# Interface mutants of a nanobody against a PTS EIIA type-4 domain protein

## The target and the starting design

The target was a PTS EIIA type-4 domain-containing protein from Calditrichota, and the binder was a nanobody of 114 residues, numbered sequentially. Nothing here was measured in the laboratory; the structures and the effects of every replacement are computed.

Target sequence: MMRLGVVICHGKLAFELLHTVERLMGRFENLLAFSNDGVAPQTLFEQVVEAIRSRKATELLILVDLRGGNCWRIGKMLEREFEKAHVVSGVNVPMVISFITKQEHLAFEELSRTVEQDGHRGILLE

Starting nanobody: DVQLQESGGGLVQAGGSLRLSCAASGSTAGDYLLGWWRQAPGKEREFVARIIGEKPTALADSVKGRFTISIDSAENTLALQMNRLKPEDTAVYYCFAFQDVIYWGQGTQVTVSS

The modelled site on the target combined a greasy patch (L24, M25, I97, I100) with charged and polar residues (R23, R27, T101, K102, E104, H105). In the starting design, the binder's L33, F47, F96 and F98 covered target M25, with F98 also reaching I97. I52 lay against I100 and T101, and D31 against H105. Binder R50 hydrogen-bonded to the target backbone at M25 and R27, while W37 did so at L24. Two framework acids, E44 and D61, formed salt bridges with target R23 and R27.

## P to T at position 56 and F to Y at position 98

P56, in CDR2, made only slight contact with target E104. F98, in CDR3, packed against M25 and I97. The double mutant scored above the starting design, and both replacements entered the parent sequence. T56 still only grazed E104, and Y98 kept I97 but not M25. A58 gained contact with G26, while the E44 salt bridge and the I52 contact with I100 were lost. Tyrosine may suit this partly exposed greasy spot by pairing an aromatic ring with a polar group, though the two effects were not separated.

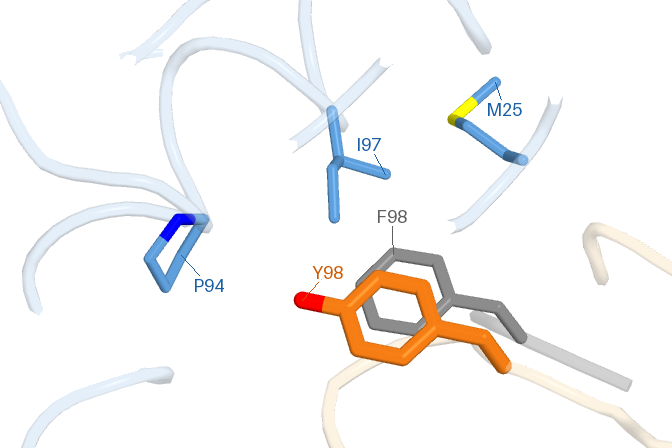
F to Y at position 98 beside target M25, P94 and I97, with the old side chain gray, the new one orange and the target's residues blue. Only one of the repeated predictions is pictured each time, with dashes for its possible hydrogen bonds; some don't hold up in repeat predictions, and the text doesn't count them.

## I to P at position 52 and Y to W at position 98

In the parent sequence, I52 of CDR2 packed on target T101 and Y98 on I97. This mutant scored far below the parent, which stayed unchanged. P52 kept only a trace of its contact with T101, yet W98 reached L24, V93 and I97, the E44 salt bridge with R23 returned, and D100 met R121. The added contacts do not explain so large a loss.

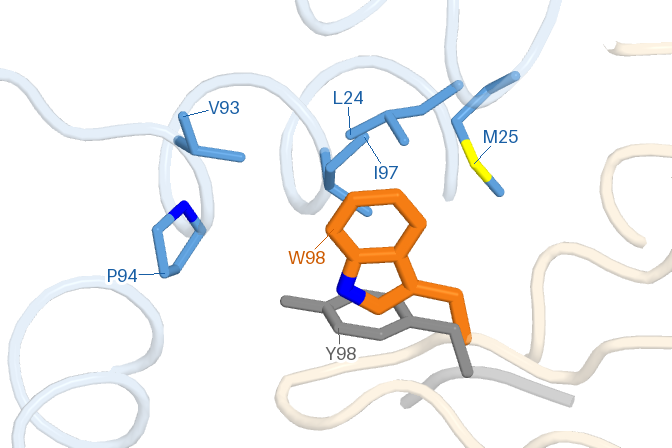
Y to W at position 98, with target L24, M25, V93, P94 and I97.

## R to K at position 50 and Y to N at position 98

R50, in CDR2, hydrogen-bonded to the target backbone at M25 and R27 and lay against M25; Y98 covered I97. The mutant was predicted to bind far more weakly, and neither replacement was kept. The model gave no reliable placement, so new contacts cannot be read. Lysine keeps the charge but has fewer hydrogen-bonding groups than arginine, and asparagine lacks an aromatic ring; either change could have contributed.

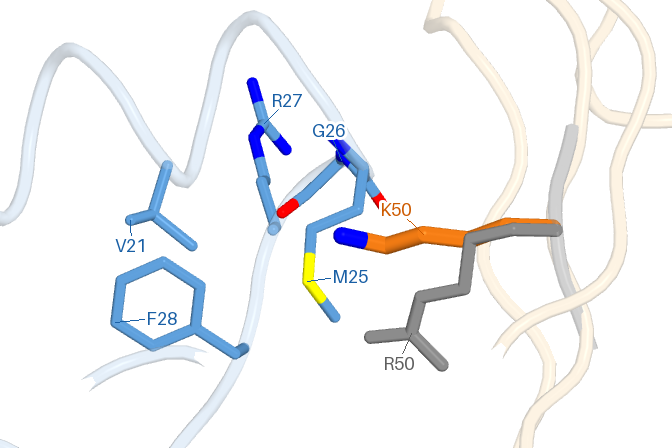
R to K at position 50, laid onto the earlier design's pose, near target V21, M25, G26, R27 and F28.

## D to R at position 31 and R to K at position 50

D31, in CDR1, only skimmed target H105, whereas R50 held its backbone hydrogen bonds at M25 and R27. Once more the score fell far below that of the parent sequence, which was retained. Neither new side chain could be placed dependably. The charge reversal at 31 and the loss of arginine at 50 are both plausible causes, and this mutant cannot separate them.

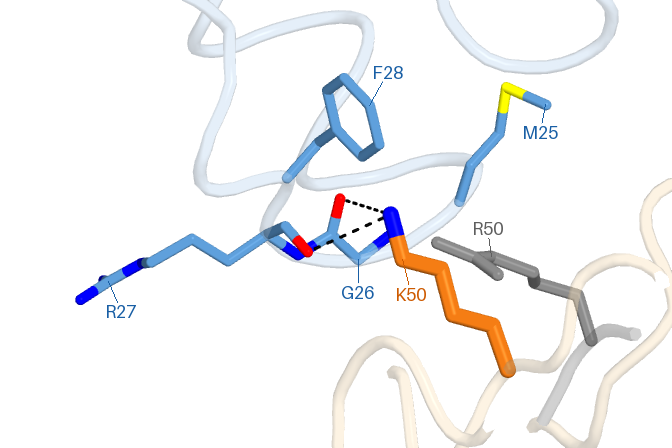
R to K at position 50, with target M25, G26, R27 and F28.

## L to Y at position 33 and R to I at position 50

L33, in CDR1, packed on target M25, next to the region where R50 made its hydrogen bonds. The mutant scored far below the parent, and both replacements were dropped. No trustworthy arrangement of the interface emerged. Isoleucine cannot form side-chain hydrogen bonds, a likely part of the loss, although the bulkier tyrosine may also have mattered.

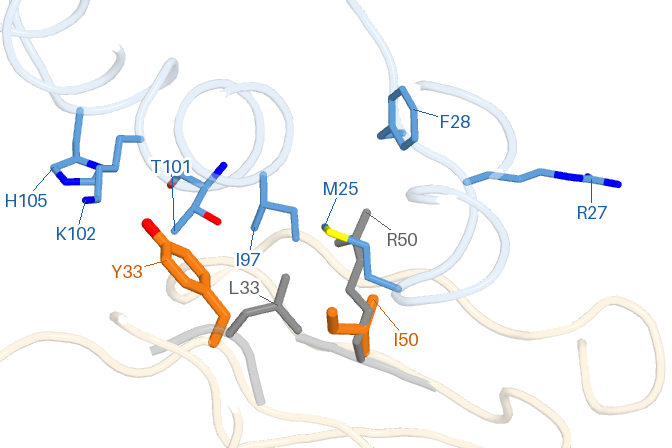
R to I at position 50 and L to Y at position 33, laid onto the earlier design's pose, near target M25, R27, F28, I97, T101, K102 and H105.

## G to S at position 53, E to S at position 54 and I to F at position 102

None of these three residues, two in CDR2 and one in CDR3, had a steady contact with the target. The triple mutant scored above the parent, and all three replacements were carried forward. S53 came lightly against T101 and H105, F102 lightly against M25, and S54 still met nothing steadily. Small polar groups near T101 and H105 and an aromatic ring near M25 are chemically reasonable, but the credit cannot be divided.

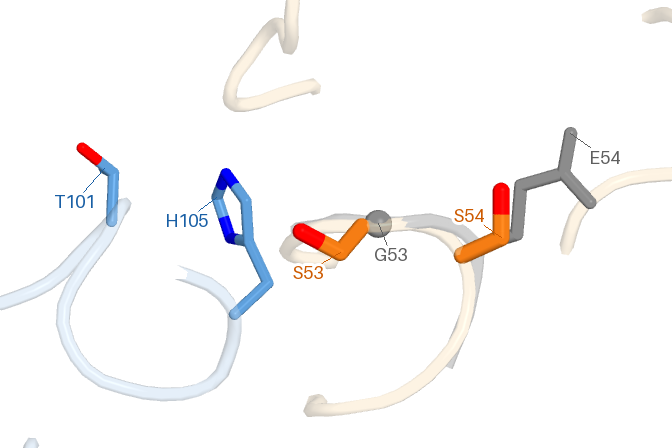
G to S at position 53 and E to S at position 54, near target T101 and H105.

## L to F at position 33 and F to M at position 96

L33 packed on target M25 and T101; F96, in CDR3, made marginal contact with L24. This mutant was predicted to bind more weakly, so the parent sequence stood. F33 kept both partners, but M96 had no steady one, and R50 no longer packed on M25. The larger ring at 33 may have disturbed its surroundings, though the change at 96 is an equally open explanation.

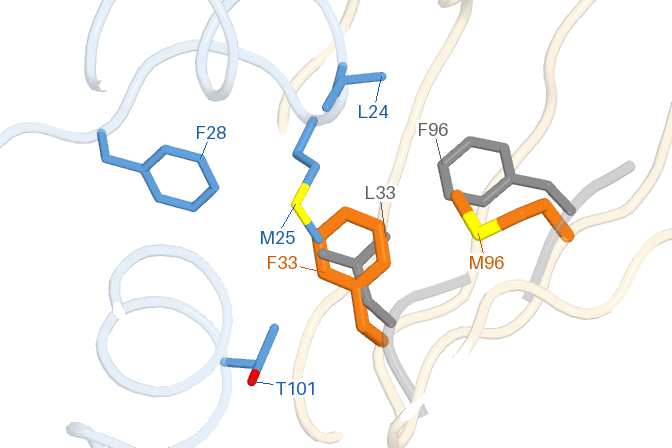
L to F at position 33 and F to M at position 96, with target L24, M25, F28 and T101.

## D to W at position 31, R to Q at position 50 and S to Y at position 53

In this parent, D31 hydrogen-bonded to target H105 and packed on it, R50 held the backbone at M25 and R27, and S53 lightly met T101 and H105. The mutant fell far below the parent and was set aside. Its interface could not be modelled with confidence. Glutamine is polar but uncharged and shorter than arginine, which may have cost it the contacts at M25 and R27; the two new aromatics confound the comparison.

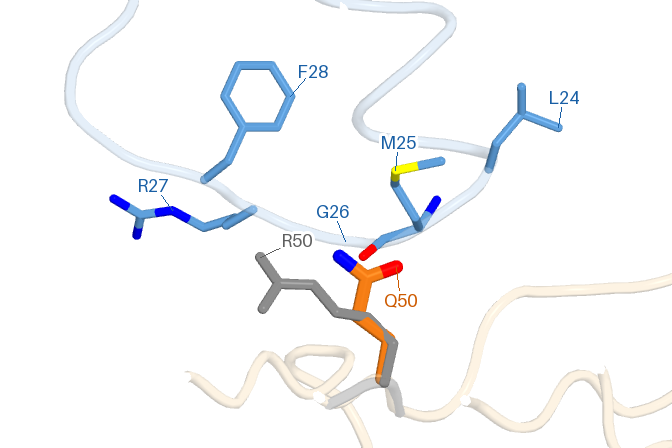
R to Q at position 50, laid onto the earlier design's pose, near target L24, M25, G26, R27 and F28.

## R to I at position 50 and I to P at position 52

R50 supplied its usual hydrogen bonds to the target backbone, and I52 packed on I100 and T101. The result was a far lower score, and the parent sequence was kept. Neither position had a dependable placement afterwards. Loss of hydrogen bonding at 50 and of greasy surface at 52 would both be expected to weaken binding.

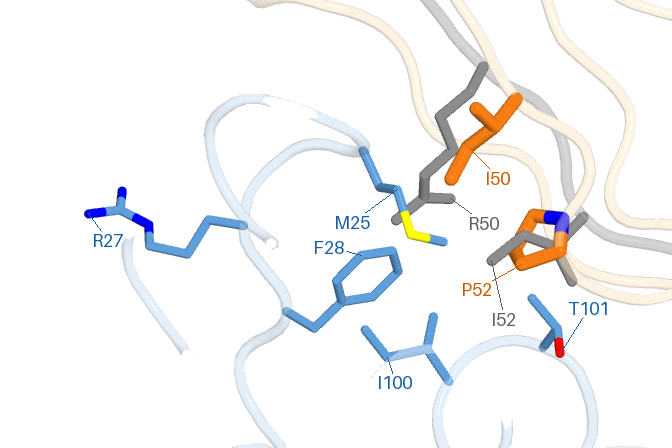
R to I at position 50 and I to P at position 52, with target M25, R27, F28, I100 and T101.

## D to L at position 31 and Y to F at position 98

D31 hydrogen-bonded to and packed on target H105, while Y98 covered I97. This mutant scored below the parent, and neither replacement was adopted. L31 had no steady contact; F98 still packed on I97. The backbone of Q99 gained a hydrogen bond to K102 and F102 reached I97, but T56 lost a hydrogen bond to E104. Leucine cannot replace the polar contact with H105, which may account for some of the decline.

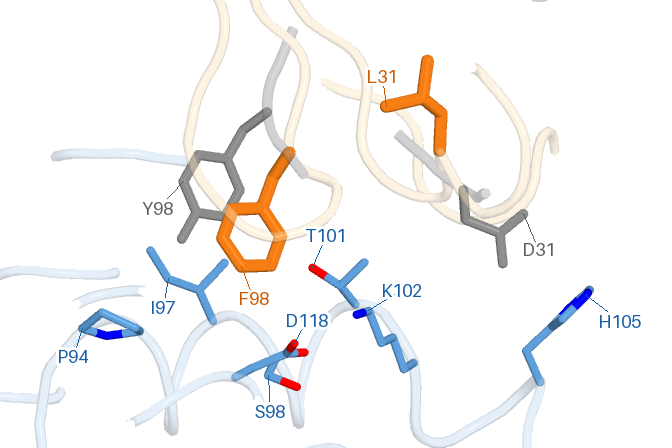
Y to F at position 98 and D to L at position 31, near target P94, I97, S98, T101, K102, H105 and D118.

## L to S at position 33, R to V at position 50 and A to E at position 58

L33 packed on target M25 and T101, R50 bonded to the backbone at M25 and R27, and A58 of CDR2 rested on G26. The triple mutant scored below the parent, which remained in place. V50 kept M25 but not the hydrogen bonds; S33 and E58 made only faint contacts. I52 gained F28, S53 a hydrogen bond to the backbone of T101, and F96 contact with M25. These gains evidently did not offset the losses, among which the missing hydrogen bonds at 50 are a likely factor.

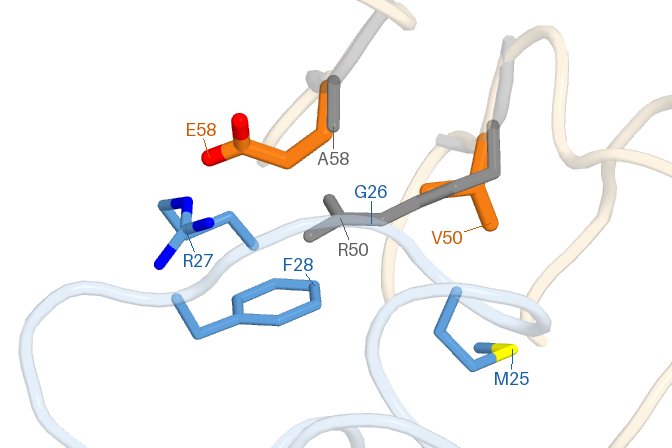
R to V at position 50 and A to E at position 58, with target M25, G26, R27 and F28.

## Y to D at position 32 and L to A at position 33

Y32, in CDR1, had no steady target contact, whereas its neighbour L33 packed on M25 and T101. The mutant was predicted to bind more tightly, and both replacements joined the parent sequence. D32 still met nothing steadily, and A33 touched M25 and T101 only lightly, but F102 now packed on L24. A smaller residue at 33 may have left room for this, though the contribution of D32 was not isolated.

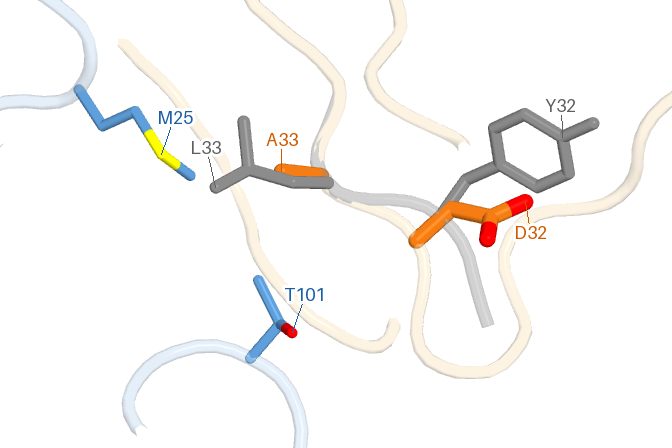
L to A at position 33 and Y to D at position 32, near target M25 and T101.

## R to I at position 50 and Y to N at position 98

R50 again held the target backbone at M25 and R27, and Y98 packed on I97. The score dropped far below the parent's, and the mutant was discarded. No reliable pose was available to show what replaced these contacts. The loss fits the removal of a hydrogen-bonding side chain at 50 and of an aromatic one at 98, without ranking them.

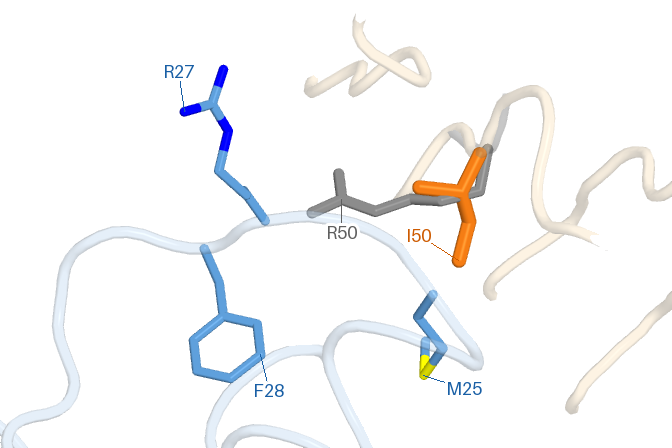
R to I at position 50, laid onto the earlier design's pose, near target M25, R27 and F28.

## I to L at position 52 and F to L at position 102

I52 packed on target I100 and T101, and F102 on L24, M25 and I97. The mutant scored above the parent, and both leucines were carried forward. L52 kept the same partners, while L102 had no steady contact. D32 now packed on T101 and formed a salt bridge with K102, and A33 packed on M25; W37 lost its packing on L24. The new pairing of opposite charges may have outweighed the contacts lost at 102.

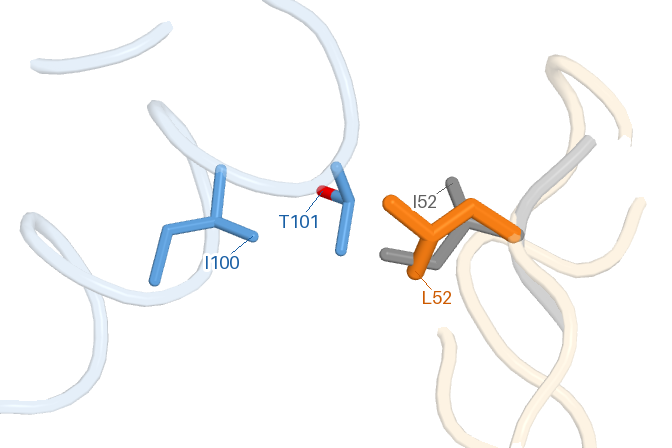
I to L at position 52, with target I100 and T101.

## Q to G at position 99 and L to F at position 102

Neither Q99 nor L102, both in CDR3, had a steady target contact in this parent. The mutant scored below it and was not adopted. F102 regained M25 and I97, the backbone of G99 hydrogen-bonded to K102, and W37 and F96 regained packing on L24 and M25. A33 and Y98, however, lost M25. The contacts, mostly gains, do not explain the weaker prediction.

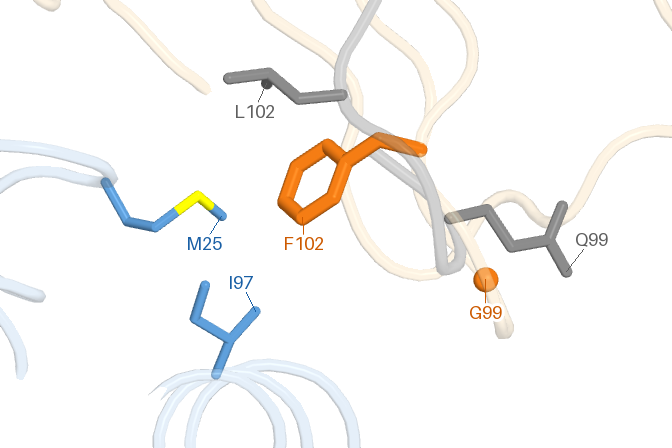
L to F at position 102 and Q to G at position 99, near target M25 and I97.

## A to S at position 29 and L to S at position 34

Both CDR1 residues lay without steady contact with the target. The mutant scored level with the parent, which was left as it was. S29 and S34 made no steady contacts either, in keeping with positions that have little direct role at the interface.

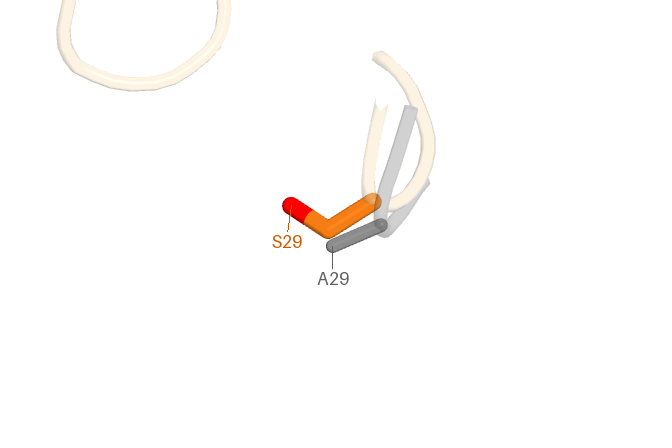
A to S at position 29, with no target residue close enough to be drawn.

## G to S at position 30, D to F at position 31 and Q to G at position 99

By this stage D31 no longer had a steady target contact, and G30 and Q99 had none. The score was essentially unchanged, and the parent sequence was retained. All three new residues also lacked steady contacts, which fits the flat result.

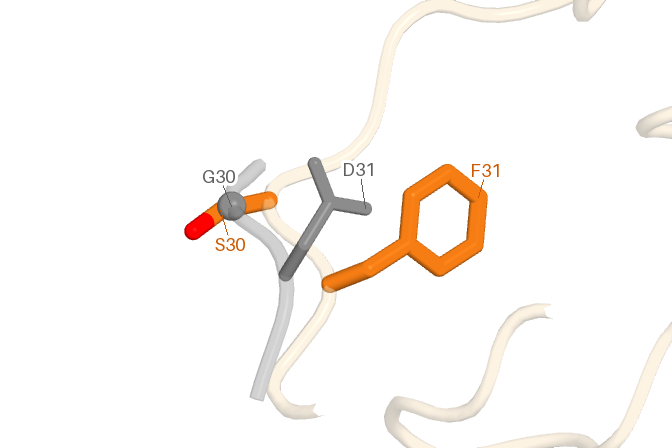
G to S at position 30 and D to F at position 31, with no target residue close enough to be drawn.

## The final design

The best design was the parent sequence established by the leucine replacements at 52 and 102. It was predicted to bind far more tightly than the starting design, from which it differed by D32, A33, L52, S53, S54, T56, Y98 and L102.

Final nanobody: DVQLQESGGGLVQAGGSLRLSCAASGSTAGDDALGWWRQAPGKEREFVARILSSKTTALADSVKGRFTISIDSAENTLALQMNRLKPEDTAVYYCFAYQDVLYWGQGTQVTVSS

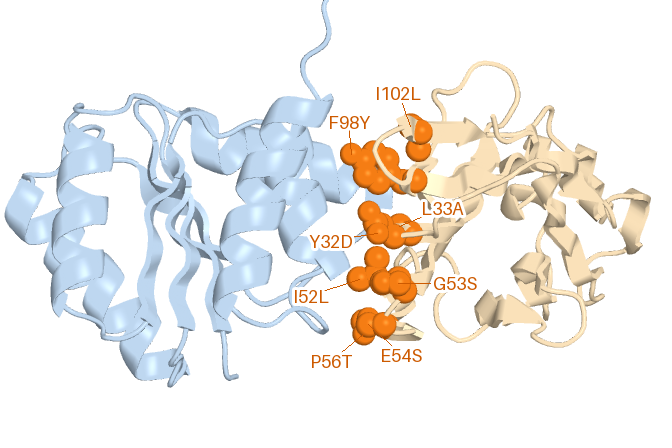
The whole final complex, with the target pale blue, the binder pale orange and the side chains that differ from the start shown as orange spheres.

## What this target wants from a binder

The predictions most consistently favoured arginine at binder position 50, where it hydrogen-bonded to the target backbone at M25 and R27. Every mutant lacking it scored lower, whether it carried lysine, glutamine, isoleucine or valine, although other replacements always accompanied the change.

Around the greasy patch, the predictions favoured tyrosine at 98, against M25 and I97; phenylalanine, tryptophan and asparagine all appeared in weaker mutants. Position 52 called for a branched greasy residue against I100 and T101, with leucine in the best design and proline best avoided. At 33, small alanine appeared in an improved mutant, while tyrosine, phenylalanine and serine appeared in weaker ones. Position 102 remained unsettled, since phenylalanine accompanied both a gain and a loss.

Charge and polarity mattered at the rim. In the final model, D32 paired with target K102, E44 with R23 and D61 with R27, while S54 and T56 hydrogen-bonded to E104. An acid at 32 and small polar residues at 54 and 56 were therefore favoured, though never tested alone. D100 sat near target D118, a like-charge pairing that a binder would do better to avoid. Position 31 seemed to matter only when its aspartate reached H105.